The target is ThsB, a TIR-like domain protein of the Thoeris antiphage system, from an unclassified Rhodococcus. Its site combines helical surfaces with neighbouring loops, and the binder is a 63-residue helical minibinder.

Target sequence: MTKTRVFVSFDYDYDLDLKNFLIGQSKNAGSPFEISDWSIKTASPGWKEEARRRIRASDVVAVICGTNTNTASGVAYELSLAQQEGINYFLLWGRSGQTCRKPSSAKTTDQIYRWTWDNLKALIGGSR

Starting binder: SEEEEQVKAYFKYAKENFSIETQVKRMARILKDFEFENPKAKELFKKEFEKVEKEYKREKLKR

Computed backbone of the complex, before any changes:
Amino acid sequence: MTKTRVFVSFDYDYDLDLKNFLIGQSKNAGSPFEISDWSIKTASPGWKEEARRRIRASDVVAVICGTNTNTASGVAYELSLAQQEGINYFLLWGRSGQTCRKPSSAKTTDQIYRWTWDNLKALIGGSR
Amino acid sequence: SEEEEQVKAYFKYAKENFSIETQVKRMARILKDFEFENPKAKELFKKEFEKVEKEYKREKLKR
């Protein structure tokens, strides 16, 4: 199986529900991608080195943007790693009808995409 | 529809990985905050949430 490997970066304090929903959606038998059910607590020793290893092993990083993501330093760090390592990434609008925020390390040109299956397939399958 | 299939996949994942209390909490937030494209998918999600919520309430009454 050569499914696209996705690393999901998310605000552990506020958006764990969204990460689990994305993983659940991906378990559909027809999914062209796989997401590691892997959560790193940012307070755990060695989390930065483990995040680096996982991101390097990934084809793309999906960033879930919720209402507090701009204050989530772990997300900012993980996104900066993807940028440094040359790993493609994209940002998802996580909460309908609310102001979702980019991680502090996002570029001003980074767009937050609507969370639809068609967008997910396009971004994961062809995201550069 | 594809969205209905994804919602069903989530239900299976949630049952396998979360306590019933956690399922209720997370499903409630998703139903509130997620933008479903397909109304049938949203209705399916709402029906499953109501079923899980009832089961959780019955579990709380059994002590």
């Amino acid at each position: 199986m050569t499914k696209t490997r996705v690393f999901v970066s998310f605000d552990y304090d506020y958006d764990l529900d969204l990460k689990n929903f994305l993983i659940g959606q991906s378990k559909n038998a027809g999914s062209p991608f796989e997401i590691s059910d892997w959560s790193i607590k940012t307070a755990s020793p060695g989390w930065k080195e483990e995040a680096r290893r996982r991101i390097r092993a990934s084809d793309v990083v999906a960033v879930i943007c919720g209402t507090n993501t701009n204050t989530a330093s772990g997300v900012a760090y993980e996104l900066s790693l993807a940028q440094q390592e040359g790993i493609n990434y994209f940002l998802l609008w996580g909460r309908s009808g609310q102001t979702c925020r980019k991680p502090s390390s996002a570029k001003t040109t980074d767009q937050i995409y609507r969370w639809t299956w068609d967008n997910l397939k396009a971004l994961i399958g062809g995201s550069r | 529809s594809e969205e209905e299939e994804q919602v069903k996949a989530y239900f299976k994942y949630a049952k396998e990985n979360f306590s019933i209390e956690t399922q209720v909490k997370r499903m409630a937030r998703i139903l509130k905050d997620f933008e479903f494209e397909n109304p049938k998918a949203k209705e399916l999600f709402k029906k499953e949430f109501e079923k899980v919520e009832k089961e959780y309430k019955r579990e709380k009454l059994k002590r």

All structures here are predictions, and each effect on binding is computed from them, not measured. Each variant is built on, and compared with, the best design so far, called the template.

Binder Gln6, in helix 1, hydrogen bonds to target Gln25 and rests against Trp117. What happens on changing Gln6 to Asn?

Result: The substitution is predicted to strengthen binding and enters the template. Asn6 still touches both residues but hydrogen bonds to target Asn28 instead, which may suit the shorter amide's reach.

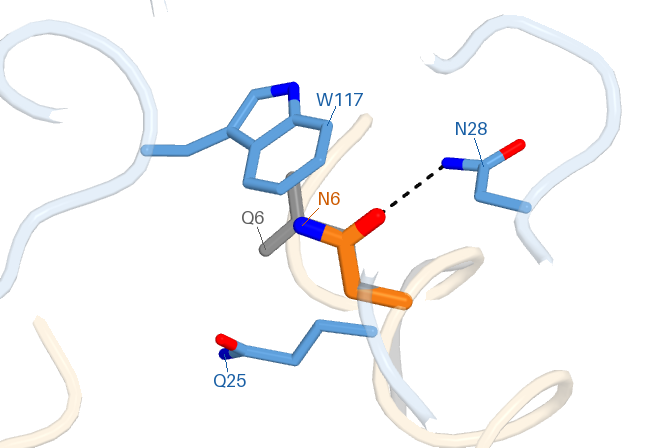
Gln6 to Asn near target Gln25, Asn28 and Trp117, with the old side chain gray, the new orange and target residues blue. These views use one predicted model apiece and draw its polar contacts as dashes; the text follows the consensus of the predictions, so the two can differ.

Binder Asp33, in helix 2, forms a salt bridge with target Arg95 and hydrogen bonds to Ser96 and Gln98; binder Glu35, in the following loop, pairs with target Arg114. What comes of Asp33 to Glu with Glu35 to Asp?

Result: Binding is predicted to strengthen, and both are kept. The salt bridges survive while the Gln98 bond goes. The acids may fit their arginines better, but neither can be credited alone.

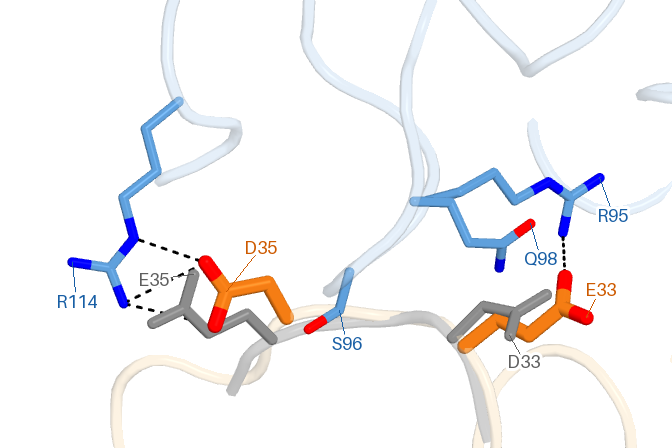
Asp33 to Glu and Glu35 to Asp near target Arg95, Ser96, Gln98 and Arg114.

Binder Glu33 pairs with target Arg95, and the loop's Phe34 lies against target Phe21 and Trp115. How does Glu33 to Lys with Phe34 to Ile fare?

Result: The pair is predicted to weaken binding greatly, and the binder can no longer be placed reliably. Charge repulsion and lost aromatic packing are both plausible causes.

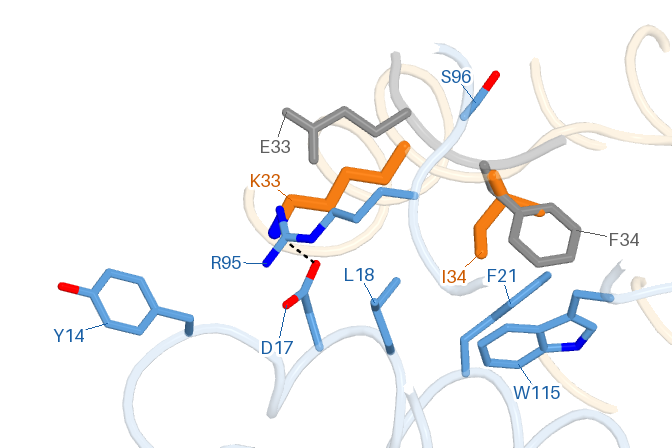
Glu33 to Lys and Phe34 to Ile near target Phe21, Arg95 and Trp115.

Binder Glu5, in helix 1, only grazes target Asn28. Does Glu5 to Asp matter?

Result: Predicted binding holds steady, and the template stays. Asp5 is just as peripheral.

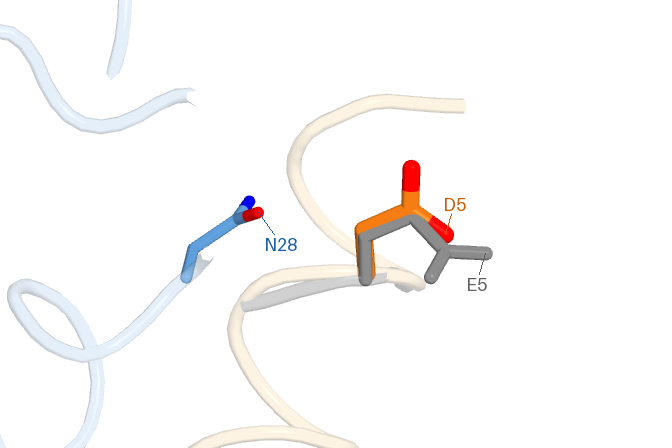
Glu5 to Asp near target Asn28.

Besides its salt bridge to target Arg95, binder Glu33 makes a backbone hydrogen bond with Ser96. What about Glu33 to Asn?

Result: This is predicted to weaken binding and is dropped. Asn33 keeps the backbone bond and adds one to target Gln98, which apparently cannot replace the salt bridge.

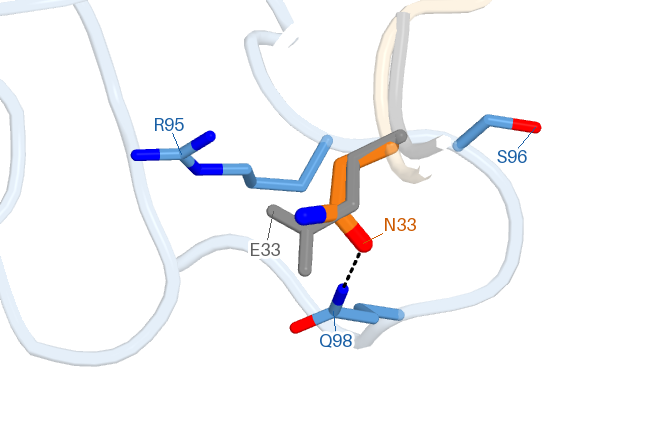
Glu33 to Asn near target Arg95, Ser96 and Gln98.

Binder Arg26, in helix 2, leans on target Leu16 and Asp17. What does Arg26 to His do?

Result: His26 is predicted to strengthen binding and joins the template. It touches the same residues, while binder Val7 now reaches target Phe21 and binder Ile30 reaches Asp17. Removing the long arginine may let the helices settle better.

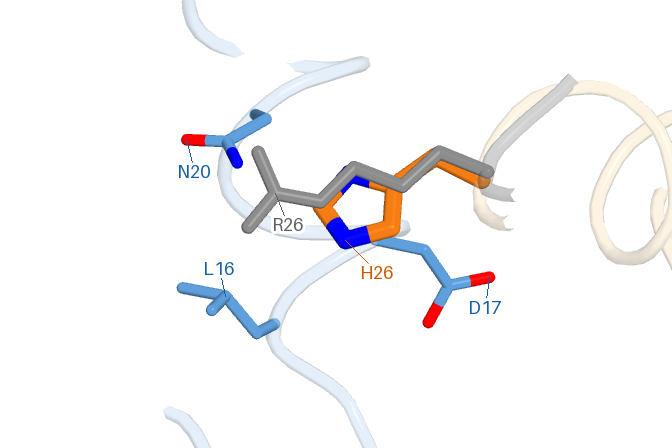
Arg26 to His near target Leu16, Asp17 and Asn20.

Binder Arg63, the last residue, has no lasting contact with the target. Does Arg63 to Leu have an effect?

Result: Little changes in predicted binding, so Arg63 stays. The leucine also remains clear of the interface.

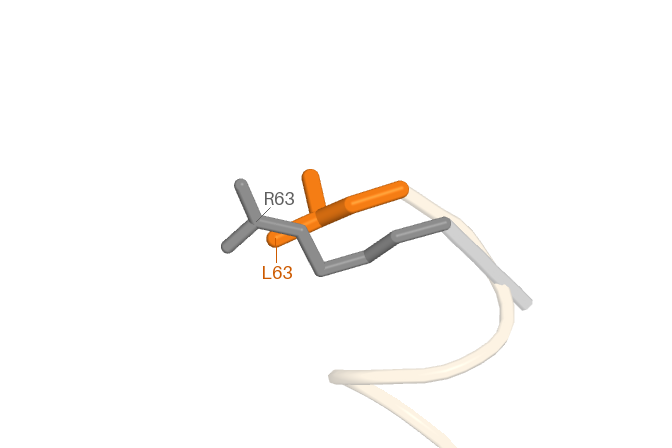
Arg63 to Leu, with no target residue close enough to draw.

Binder Glu33 and Asp35 pair with target Arg95 and Arg114, respectively. What follows from Glu33 to Asn with Asp35 to Gln?

Result: The variant is predicted to weaken binding and is set aside. The amides hydrogen bond to target Gln98 and Ser96, but both salt bridges vanish. Asn33 alone was already unfavorable, so Gln35's share is unclear.

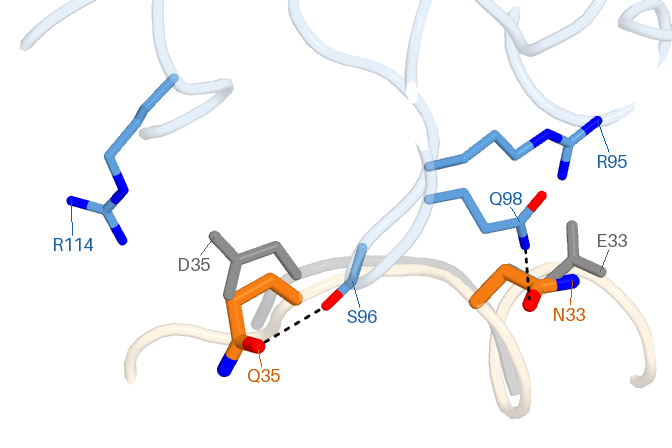
Glu33 to Asn and Asp35 to Gln near target Arg95, Ser96, Gln98 and Arg114.

In helix 1, binder Asn6 hydrogen bonds to target Asn28, and Ala9 sits against Lys27 and Asn28. How does Asn6 to His with Ala9 to His turn out?

Result: Binding is predicted to weaken, leaving the template as it is. The rings keep the same neighbours, but the hydrogen bond is lost. Either may be too bulky here.

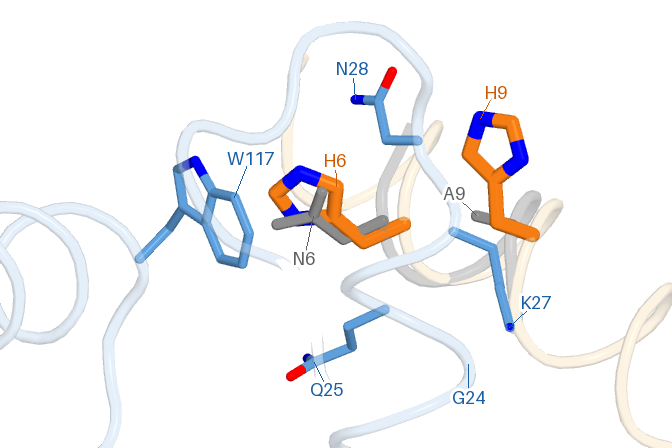
Asn6 to His and Ala9 to His near target Gln25, Lys27, Asn28 and Trp117.

Binder Tyr13, in helix 1, covers target Ile23, Gly24 and Lys27; binder Arg29, in helix 2, bonds to the backbone of target Tyr14 and pairs with Asp17. What of Tyr13 to Ile with Arg29 to Lys?

Result: Together they are predicted to weaken binding, and neither is kept. Ile13 trades target Ile23 and Gly24 for Trp38, and Lys29 retains the backbone bond without the salt bridge. Either loss could be responsible.

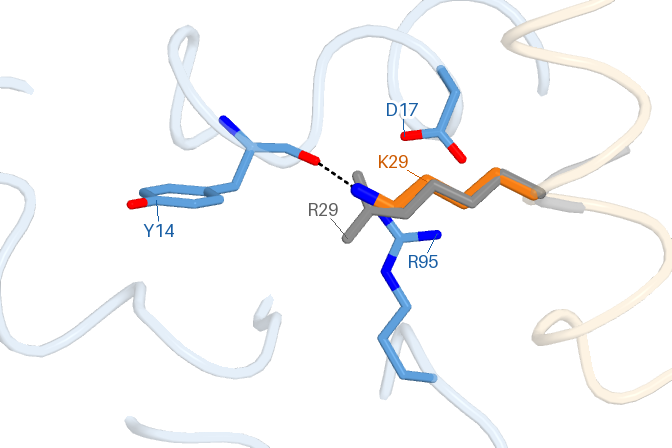
Arg29 to Lys near target Tyr14, Asp17 and Arg95.

Binder Glu5 brushes target Asn28, and Phe45, in helix 3, meets target Phe21. What does Glu5 to Leu with Phe45 to Tyr bring?

Result: The prediction shows about equal binding, and the template stands. Leu5 stays marginal, while Tyr45 and binder Val7 ease away from Phe21, suggesting some slack in these contacts.

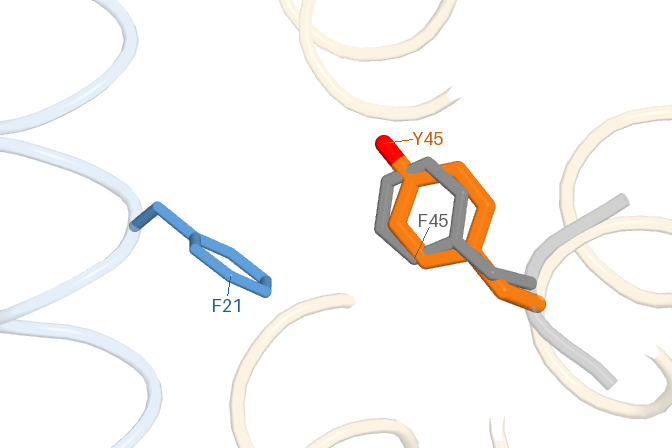
Phe45 to Tyr near target Phe21.

Binder Glu33 still pairs with target Arg95. What happens with Glu33 to Asp, the starting residue?

Result: Predicted binding is essentially unchanged, so Glu33 remains. Asp33 keeps the salt bridge and regains the bond to target Gln98. Charge seems to matter more than length, hinting that the earlier paired gain owed more to Asp35.

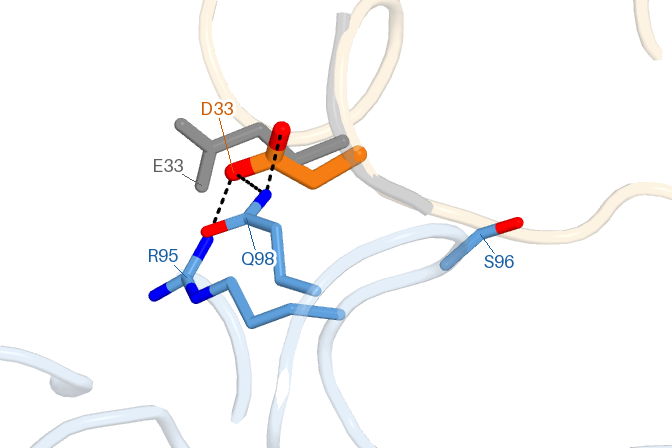
Glu33 to Asp near target Arg95, Ser96 and Gln98.

Binder Glu2, in helix 1, touches target Trp117 and pairs with Lys121 close to acidic Asp118; binder Ile30, in helix 2, contacts target Asp17 and Phe21. How about Glu2 to Asp with Ile30 to Met?

Result: No clear change in binding is predicted, and neither is adopted. Asp2 leaves both charged neighbours, while Met30 additionally reaches target Leu18. The effects may be small or may cancel.

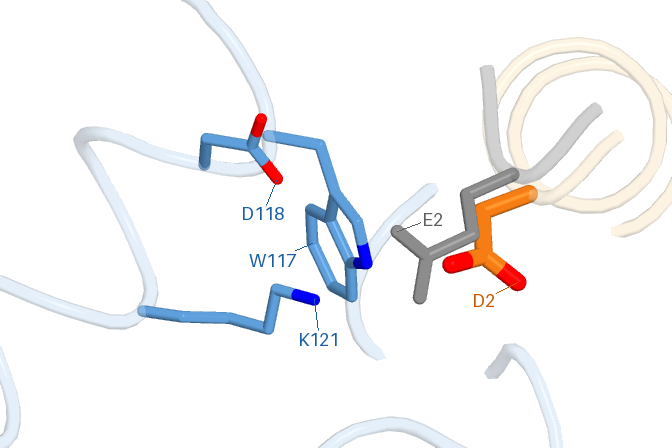
Glu2 to Asp near target Trp117, Asp118 and Lys121.

Binder Asn6 bonds to target Asn28, and Ile30 lies against Asp17 and Phe21. What is the effect of Asn6 to Leu with Ile30 to Lys?

Result: This combination is predicted to weaken binding and is discarded. Leu6 cannot make the hydrogen bond, and Lys30 loses Asp17 while placing a charge beside hydrophobic Phe21. Either could contribute.

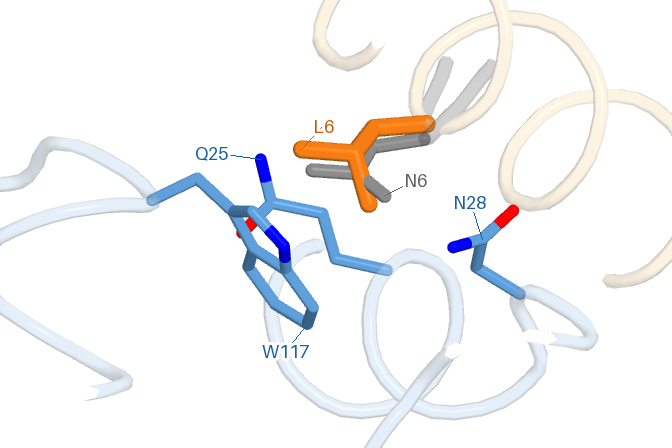
Asn6 to Leu near target Gln25, Asn28 and Trp117.

Binder His26 rests against target Leu16 and Asp17. What does His26 to Gly do?

Result: Binding is predicted to stay level, and His26 is retained. Gly26 only skims Asp17, so histidine's earlier advantage probably came from removing arginine.

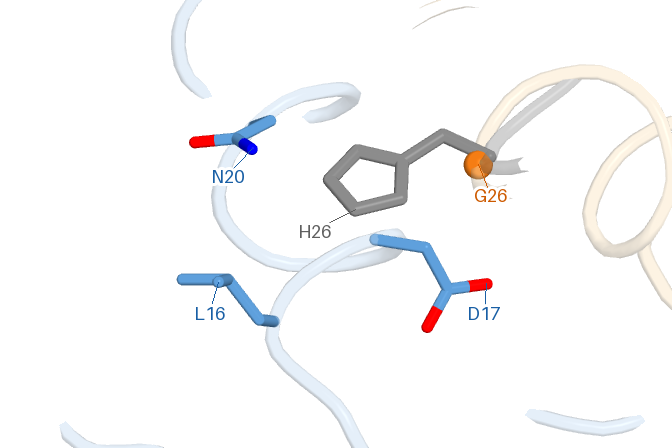
His26 to Gly near target Leu16, Asp17 and Asn20.

Binder Asn6 sits among target Gln25, Asn28 and Trp117. How does the similarly shaped Asn6 to Asp compare?

Result: The acid is predicted to weaken binding and is not kept, although it hydrogen bonds to both Gln25 and Asn28. Hydrogen bonds alone do not explain this; partly burying a charge beside Trp117 may be costly.

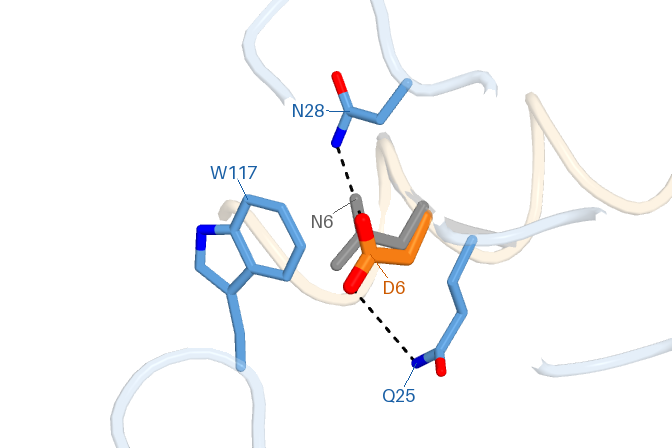
Asn6 to Asp near target Gln25, Asn28 and Trp117.

Binder Glu2 touches target Trp117, between the opposite charges of Asp118 and Lys121. What comes of Glu2 to Met?

Result: Predicted binding hardly moves, and the template stays. Met2 keeps the Trp117 contact, perhaps shedding attraction and repulsion in similar measure.

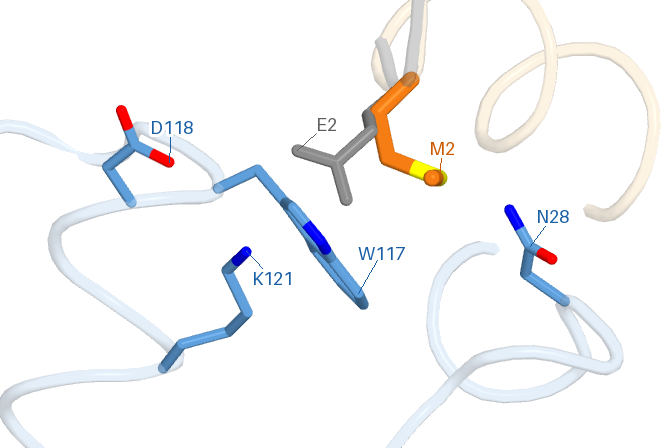
Glu2 to Met near target Asn28, Trp117, Asp118 and Lys121.

The best design carries Gln6 to Asn, Arg26 to His, Asp33 to Glu and Glu35 to Asp. It is predicted to bind far more strongly than the start, with a confidently modelled interface.

Final binder: SEEEENVKAYFKYAKENFSIETQVKHMARILKEFDFENPKAKELFKKEFEKVEKEYKREKLKR

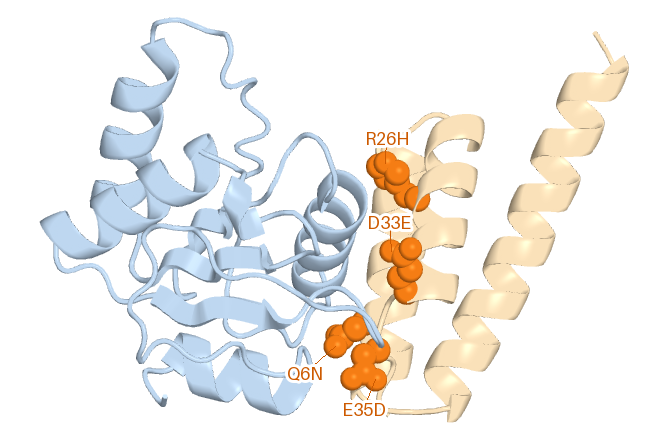
The final complex, with the target pale blue, the binder pale orange and side chains differing from the start as orange spheres.

Against this target, the predictions favor an acid of either length at binder position 33, facing target Arg95, and a short neutral amide at position 6, beside target Asn28 and Trp117. At binder position 26, histidine or even glycine suits better than arginine.

With less certainty, since they changed only in pairs, the predictions favor binder Asp35 facing target Arg114, Arg29 facing Asp17, Tyr13 over Ile23 and Gly24, and hydrophobic residues at 30 and 34 around target Phe21. Binder positions 2, 5, 45 and 63 tolerate the substitutions tried. The predictions disfavor losing the acid at 33 or adding one at 6 and, more tentatively, bulky rings at 6 and 9 or lysine at 30.